# Mutational analysis of a minibinder against dTDP-4-dehydrorhamnose 3,5-epimerase

Target, dTDP-4-dehydrorhamnose 3,5-epimerase from Actinomycetota: MTKDQPGPSIVPKATRDRPTVDAEGRRLDVTIEGVMLRRLGPIQVDHRGSLLEVVDTRDAFWSDPIVYAYRFSVLPGRIKGWGMHELQTDRYLLASGRLRVVLYDGRRDSPTFEVVNQIHFADEAPGLLAIPPGVWHADQNTGVTEAAVINFPTRVFDRREPDKYRLDPHGGAIPFDFTLRDG

Starting 70-residue minibinder: MPEPEPAIPVKPGATEDEIEALLEAGLARLRARGIDVSNAEIDVEIRYARRASDSPDRPRPYLVIRVERQ

Backbone model:
Amino acid sequence: MTKDQPGPSIVPKATRDRPTVDAEGRRLDVTIEGVMLRRLGPIQVDHRGSLLEVVDTRDAFWSDPIVYAYRFSVLPGRIKGWGMHELQTDRYLLASGRLRVVLYDGRRDSPTFEVVNQIHFADEAPGLLAIPPGVWHADQNTGVTEAAVINFPTRVFDRREPDKYRLDPHGGAIPFDFTLRDG
Amino acid sequence: MPEPEPAIPVKPGATEDEIEALLEAGLARLRARGIDVSNAEIDVEIRYARRASDSPDRPRPYLVIRVERQ
Repeated sequence: MTKDQPGPSIVPKATRDRPTVDAEGRRLDVTIEGVMLRRLGPIQVDHRGSLLEVVDTRDAFWSDPIVYAYRFSVLPGRIKGWGMHELQTDRYLLASGRLRVVLYDGRRDSPTFEVVNQIHFADEAPGLLAIPPGVWHADQNTGVTEAAVINFPTRVFDRREPDKYRLDPHGGAIPFDFTLRDG
Repeated sequence: MPEPEPAIPVKPGATEDEIEALLEAGLARLRARGIDVSNAEIDVEIRYARRASDSPDRPRPYLVIRVERQ
């Protein structure tokens, strides 16, 4: 009778994908009050290209009408933020590229006051993100090409009295380290 | 269609009565948004969040209320 034992082998170290937890098994996925995330798809592909449906007003994500839109972009390695609006909800669509949107709840009366969320978008993982008033946001390009976002805010821009507030992303008023580390 | 998941901070050492009061407050928030909680299965769990002013080693507990379809 031969013993069937596996010999030494080189086994790649792999981690099974699962919900984010800390070393003590605690789930770390509390969403900031009023933030909405919709993952989009499937992306339909054929020999000519691809199609992704992005606005569907049957979804409550779009319960406020589309009244204004603009496109912005972030170059590789750059961060646009921190920004905050007192009146409008931002509704982001990643149009292309790779983006980490970092959110900080600065609303003192919020049950999620001071909570930080990180939401990742990529061409293969597109989505919609609603950012309510009072929530700070920073958009970091995590890829090697330009990242483009179409924003559908719930209010029309007023050039005379812009509804936008800013903080230095590295200034420490919101303590967050934007450094990206490999896994 | 994703449902809202209210999250309410839980103080250390919260009593059973305090946890129940937090649950009722969360359900009231869902009702105020027009969500009918009487015909839904309600799932309640503790999740944790990192707050910007806290040490990353000490995430804070939150009571999270999930409404399962219907």

The site includes a target loop spanning R26 to E33 and a segment from P111 to V116, mixing charged side chains with small hydrophobic ones. The binder meets it with its second strand and the following loop, along with parts of its other strands and helix. All structures and binding outcomes here come from computation, and none has been measured. Each trial is compared with the parent, the best design up to that point.

## Trial 1: P6V/I8M

Variant P6V/I8M has far higher predicted affinity than the starting design and becomes the parent. In the binder's first strand, M8 packs on target P111, which I8 only grazed, while V6 gives up proline's marginal contact with target E33. Binder R50 also gains packing on target F176. The flexible methionine may reach the proline ring more easily, although the two mutations cannot be credited separately.

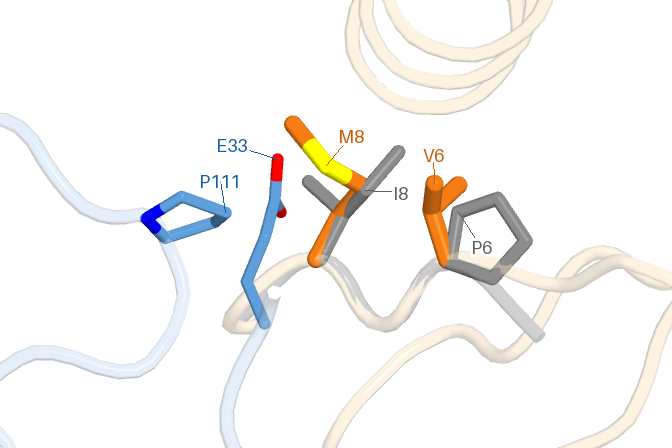
P6V/I8M near target E33 and P111, with old side chains in gray, new ones in orange and target residues in blue. These views use one predicted model apiece and draw its polar contacts as dashes; only those that persist from model to model count as bonds in the text.

## Trial 2: R47V/Y48L/R51E

Carrying R47V/Y48L/R51E, the binder is predicted to bind far worse than the parent, and no reliable pose emerges. In the parent, R47 lies against target R27 and D29, Y48 brushes target L28 to V30, and R51 forms a salt bridge with target E114. Glutamate at 51 would replace that attraction with repulsion, one plausible cause of the loss.

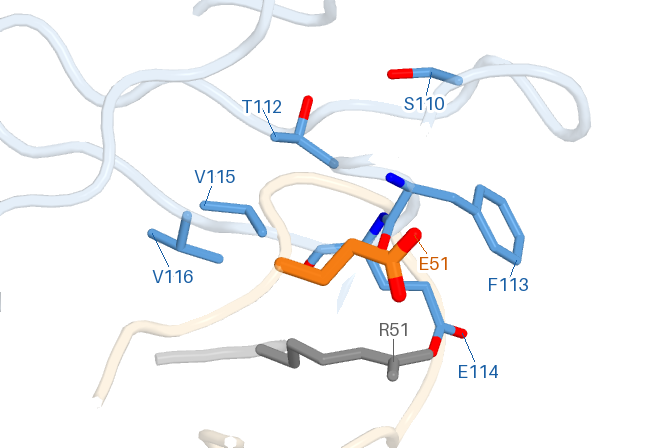
R51E laid onto the parent's pose, near target F113, E114 and V115.

## Trial 3: A7F/R29E/Y48D

The A7F/R29E/Y48D binder greatly underperforms the parent in modelled binding, and its placement is uncertain. Helix residue R29 loses the positive charge that paired with target E33, and D48 puts an acid near target D29. F7 adds bulk where alanine lightly met target V30, P111 and T112. Repulsion and crowding could both contribute.

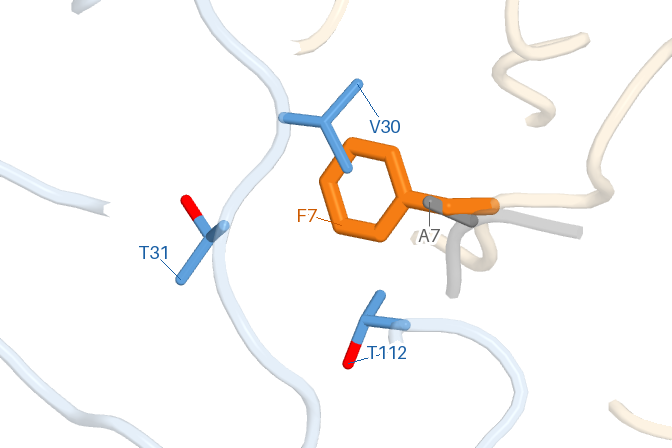
A7F beside target V30, T31 and T112.

## Trial 4: E45N/Y48W/P59V

With E45N/Y48W/P59V, predicted binding stays put, and the parent is retained. W48 makes backbone hydrogen bonds with target R27 and D29, V59 grazes target L28, and position 45 has no stable contact before or after. Binder R33 gains a salt bridge with target E33, but binder R50 and R51 lose packing on target F176 and V115, respectively. The gains and losses may cancel.

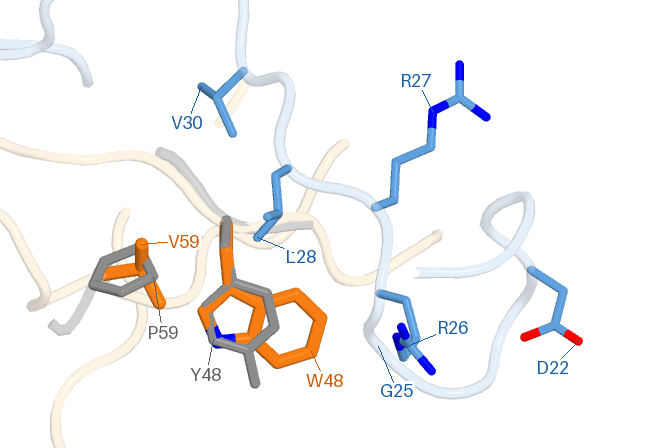
Y48W/P59V beside target R26, R27, L28 and V30.

## Trial 5: Y48E/P59Y

Should Y48E/P59Y be made, recognition of the target is expected to deteriorate. Both new side chains reach target R18, E48 through a salt bridge and Y59 through packing, and binder R47 adds contacts with target L28 and D29. These gains do not explain the decline, though losing the aromatic ring at 48 may matter.

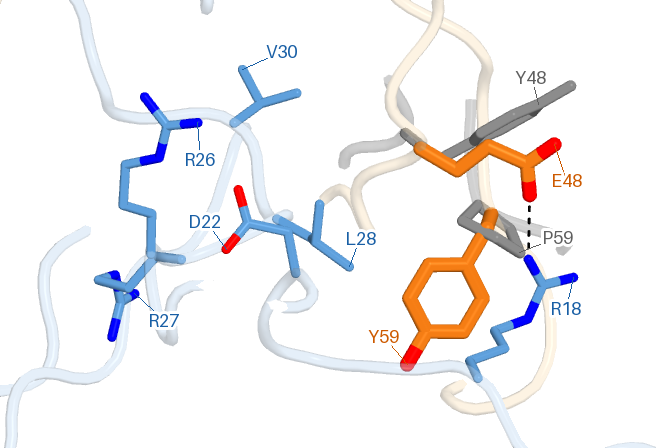
Y48E/P59Y near target R18, R26 and L28.

## Trial 6: S38A/R50H

Modelled engagement of the target by the S38A/R50H variant is essentially unchanged, so the parent stays. Binder loop position 38 makes no lasting contact with either side chain. H50 keeps the backbone hydrogen bond to target V116 and packs on target L28 instead of F176. Arginine appears dispensable here, as suits a bond made by the main chain.

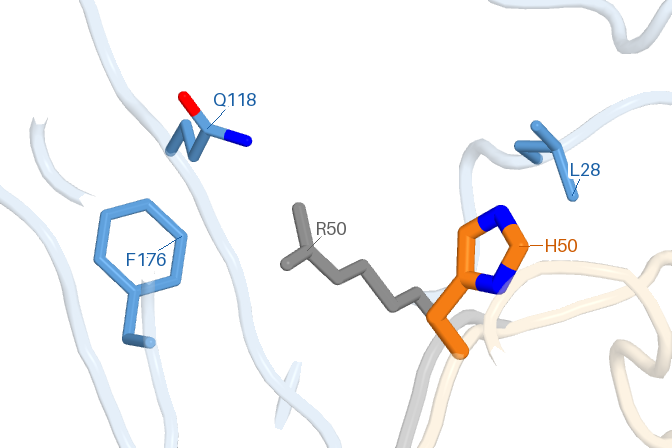
R50H among target L28, Q118 and F176.

## Trial 7: R50H/P59L/E68R

Variant R50H/P59L/E68R has higher predicted affinity and becomes the parent, retaining P6V/I8M. Binder loop residue L59 packs on target L28, where proline had no stable contact. H50 only skims target E114 to V116, giving up arginine's backbone bond and packing, and position 68 stays off the interface.

Elsewhere, binder M1 packs on target D59, and binder R47 and R51 hydrogen-bond to the backbone of target D29 and F113, respectively, although R51 leaves target V115. Since R50H made little difference alongside S38A, the hydrophobic pairing of leucines is a reasonable explanation, but an indirect effect of E68R cannot be excluded.

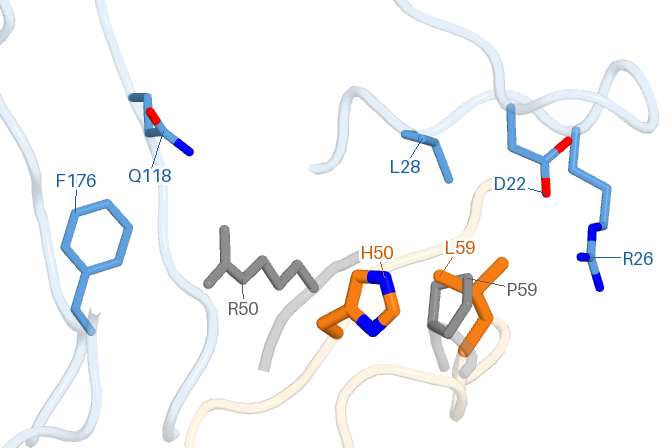
R50H/P59L near target R26, L28 and F176.

## Trial 8: R47Y/L59Y

Carrying R47Y/L59Y, the binder is computed to bind far worse than the parent. Y47 still packs on target R27 but loses the salt bridge and hydrogen bond to target D29, and Y59 does not maintain leucine's contact with target L28. The salt bridge from binder E45 to target R27 and the packing of binder A49 on target V115 also disappear. Removing arginine's like-charge encounter with target R27 apparently does not offset these losses.

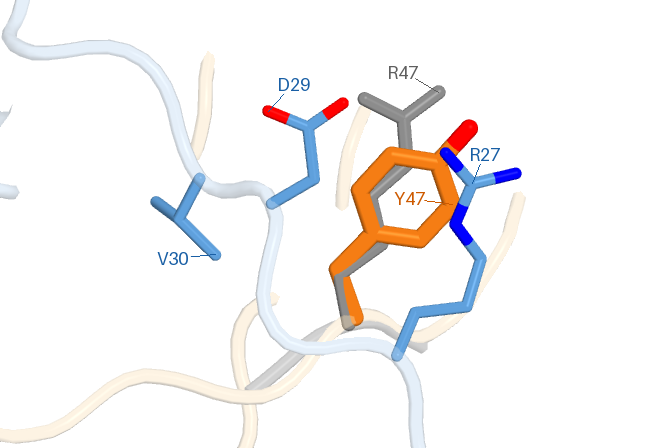
R47Y beside target R27, D29 and V30.

## Trial 9: E45L/R47Y/L59F

The E45L/R47Y/L59F binder underperforms the parent in predicted binding and adopts a different pose. L45 packs on target L37 and R39. Y47 hydrogen-bonds to target T31 and packs on L37, N117 and I119, while F59 moves to target Q118 and F176. The salt bridges from binder positions 45 and 47 to target R27 and D29 are gone, suggesting that they help hold the original placement.

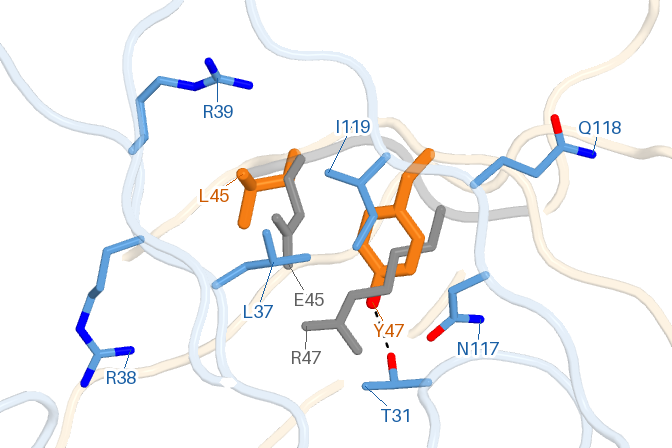
E45L/R47Y with the parent laid onto the new pose, near target T31, L37, R39 and I119.

## Trial 10: P2F/R51D

With P2F/R51D, predicted binding drops sharply. F2 packs on target R38 as proline did. D51, however, places a negative charge beside target E114 and loses both the salt bridge and the hydrogen bond to the backbone of target F113. Binder R60 picks up a bond to that backbone, but binder S53 loses its bond to E114, and contacts from binder M1 and R47 also lapse. Charge reversal is the likelier cause.

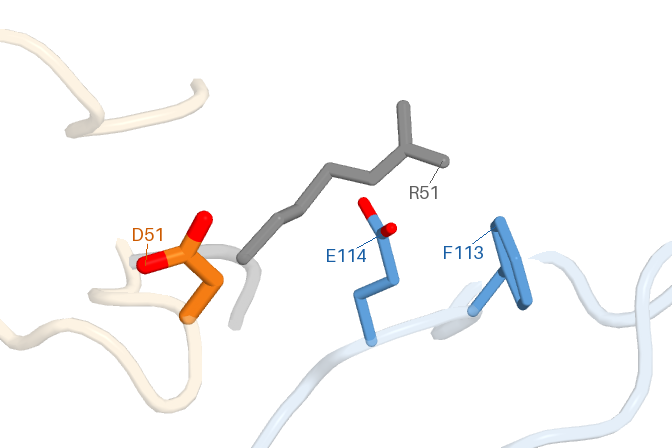
R51D beside target F113 and E114.

## Trial 11: R51F/S53V

Should R51F/S53V be made, recognition is expected to deteriorate greatly, and the model finds no dependable pose. In the parent, both binder loop residues make polar contacts with target E114. Phenylalanine and valine can supply neither the charge nor the hydroxyl, which would leave that carboxylate poorly partnered.

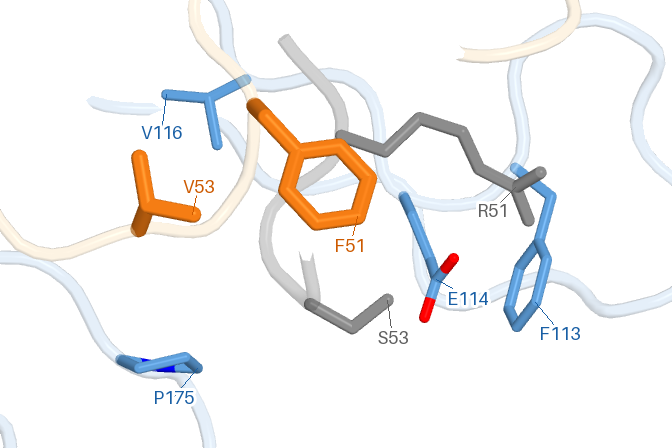
R51F/S53V near target F113, E114 and P175.

## Trial 12: R51M/Y62F

Modelled engagement of the target by the R51M/Y62F variant weakens. M51 packs on target E114 and V115 but lacks arginine's salt bridge and its hydrogen bond to target F113. In the binder's third strand, F62 keeps the packing on target V30 and V115 and adds T112. Packing alone seems not to replace arginine's polar contacts, though the missing tyrosine hydroxyl may also count.

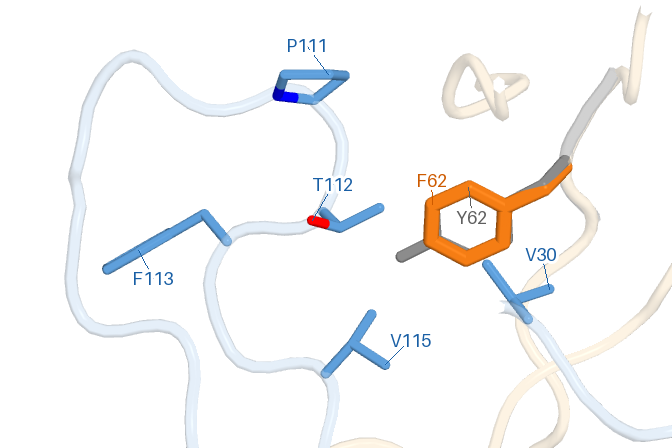
Y62F among target V30, T112 and V115.

## Trial 13: A7S/A49R/R51D

Variant A7S/A49R/R51D has far lower predicted affinity than the parent, with no well-defined pose. Binder A49 normally sits against target V30 and V115, where a long, charged arginine probably fits poorly. D51 would again face target E114, while S7 alters only a glancing contact. The individual effects remain unresolved.

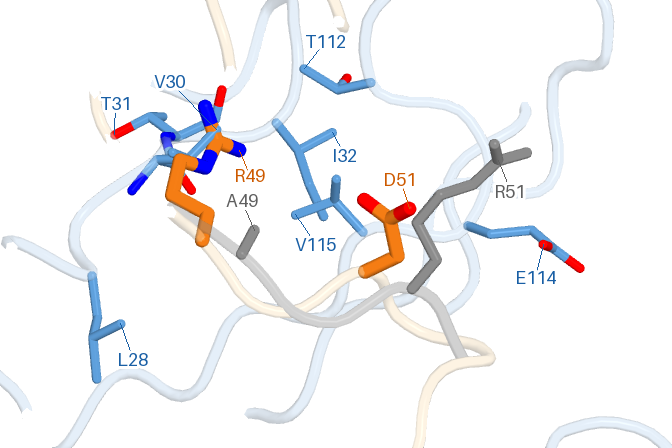
A49R/R51D laid onto the parent's pose, near target V30, E114 and V115.

## Trial 14: P9A/E45R/R47Q

Carrying P9A/E45R/R47Q, the binder is predicted to bind worse than the parent. A9 retains little of proline's packing on target P111. R45 trades the salt bridge with target R27 for one with D22, but lies near the like-charged target R26. Q47 hydrogen-bonds to the backbone of target L28 and D29 without forming a salt bridge. Binder H50 gains a backbone bond to target V116, whereas binder Y48 loses its contacts with target R26 and R27. The new charge pattern appears to suit this loop less well.

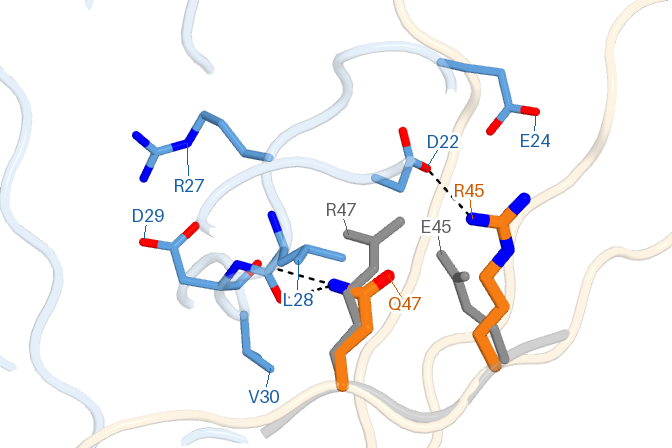
E45R/R47Q near target D22, R27, L28 and D29.

## Trial 15: A7P/E45K/Y62E

The A7P/E45K/Y62E binder falls far below the parent in computed binding and cannot be placed with confidence. K45 would face the positive target R27, and E62 would put a charge against the hydrophobic target V30 and V115. Proline at 7 could also distort the binder's first strand. Any of these might be responsible.

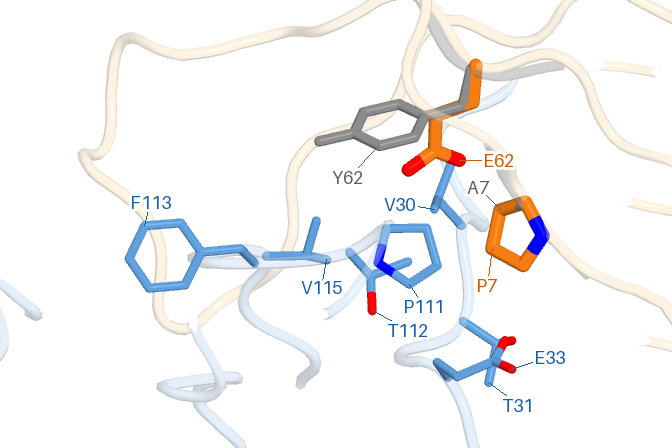
A7P/Y62E laid onto the parent's pose, near target V30, P111 and V115.

## Trial 16: E5L/R47I/Y62F

With E5L/R47I/Y62F, predicted binding falls steeply, and the pose is unresolved. Binder E5 only brushed target T31, and F62 preserved its packing in trial 12. Suspicion therefore rests mainly on I47, which cannot reproduce arginine's polar contacts with target D29.

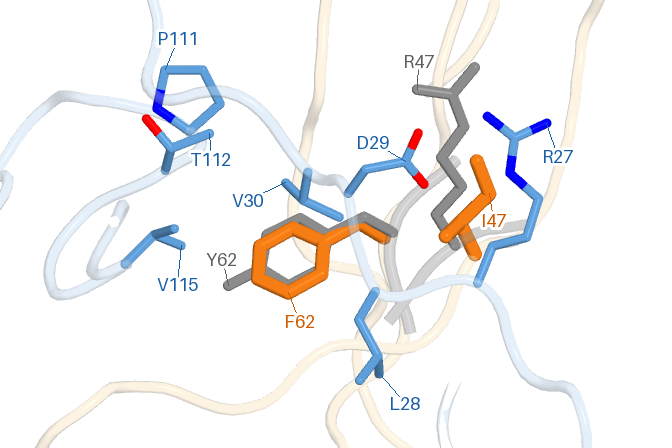
R47I/Y62F laid onto the parent's pose, near target R27, D29, V30 and V115.

## Trial 17: Y48I/Y62F

Should Y48I/Y62F be made, recognition is expected to deteriorate markedly. F62 again packs on target V30, T112 and V115. I48 only grazes target V30, losing tyrosine's packing on target R26 and backbone bond to R27. Binder E45 and R47 also lose contact with R27, despite new contacts elsewhere with target L28, V115 and V116. The aromatic ring may help seat this strand against the target loop, although Y48I is not tested alone.

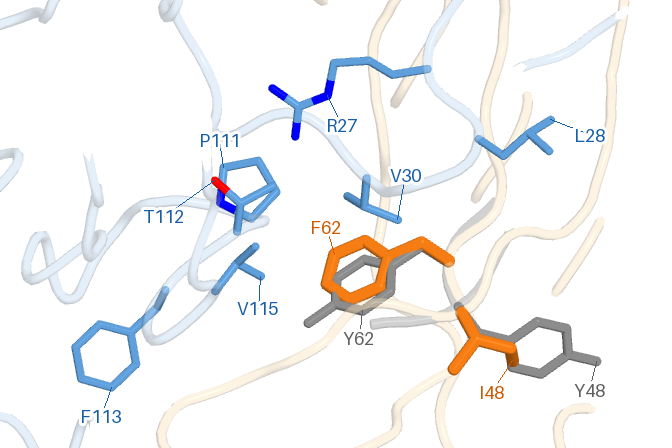
Y48I/Y62F near target R27, V30, T112 and V115.

## What the target wants from a binder

The best design is the trial 7 variant, which carries P6V/I8M/R50H/P59L/E68R. It has a confidently modelled interface and is predicted to bind far better than the starting design.

Final sequence: MPEPEVAMPVKPGATEDEIEALLEAGLARLRARGIDVSNAEIDVEIRYAHRASDSPDRLRPYLVIRVRRQ

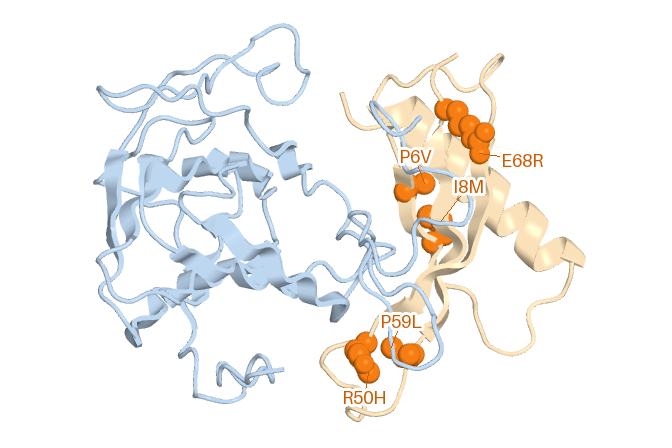
The final complex, with the target in pale blue, the binder in pale orange and side chains that differ from the start as orange spheres.

The predictions favor arginine at binder positions 47 and 51, paired with target D29 and E114. Every variant replacing either has weaker modelled binding, though always alongside other mutations. Supporting polar contacts join binder R29 to target E33, binder S53 to target E114, and binder E45 to target R27, although the E45N variant holds level with an earlier parent.

For packing, the predictions favor methionine at binder position 8 and proline at 9 against target P111, leucine at 59 against target L28, and a small A49 and aromatic Y62 against target V30 and V115. Position 48 appears to need an aromatic side chain, tyrosine or tryptophan, with its backbone paired to the target loop. Binder A52 adds a backbone bond to target E114 and packs on Y104 and P175, while position 50 accepts arginine or histidine.

The changes to avoid, on these predictions, are acids at binder positions 29 and 51, uncharged replacements for R47 or R51, positive charge at 45, charged side chains at 49 or 62, and aromatic rings at 59.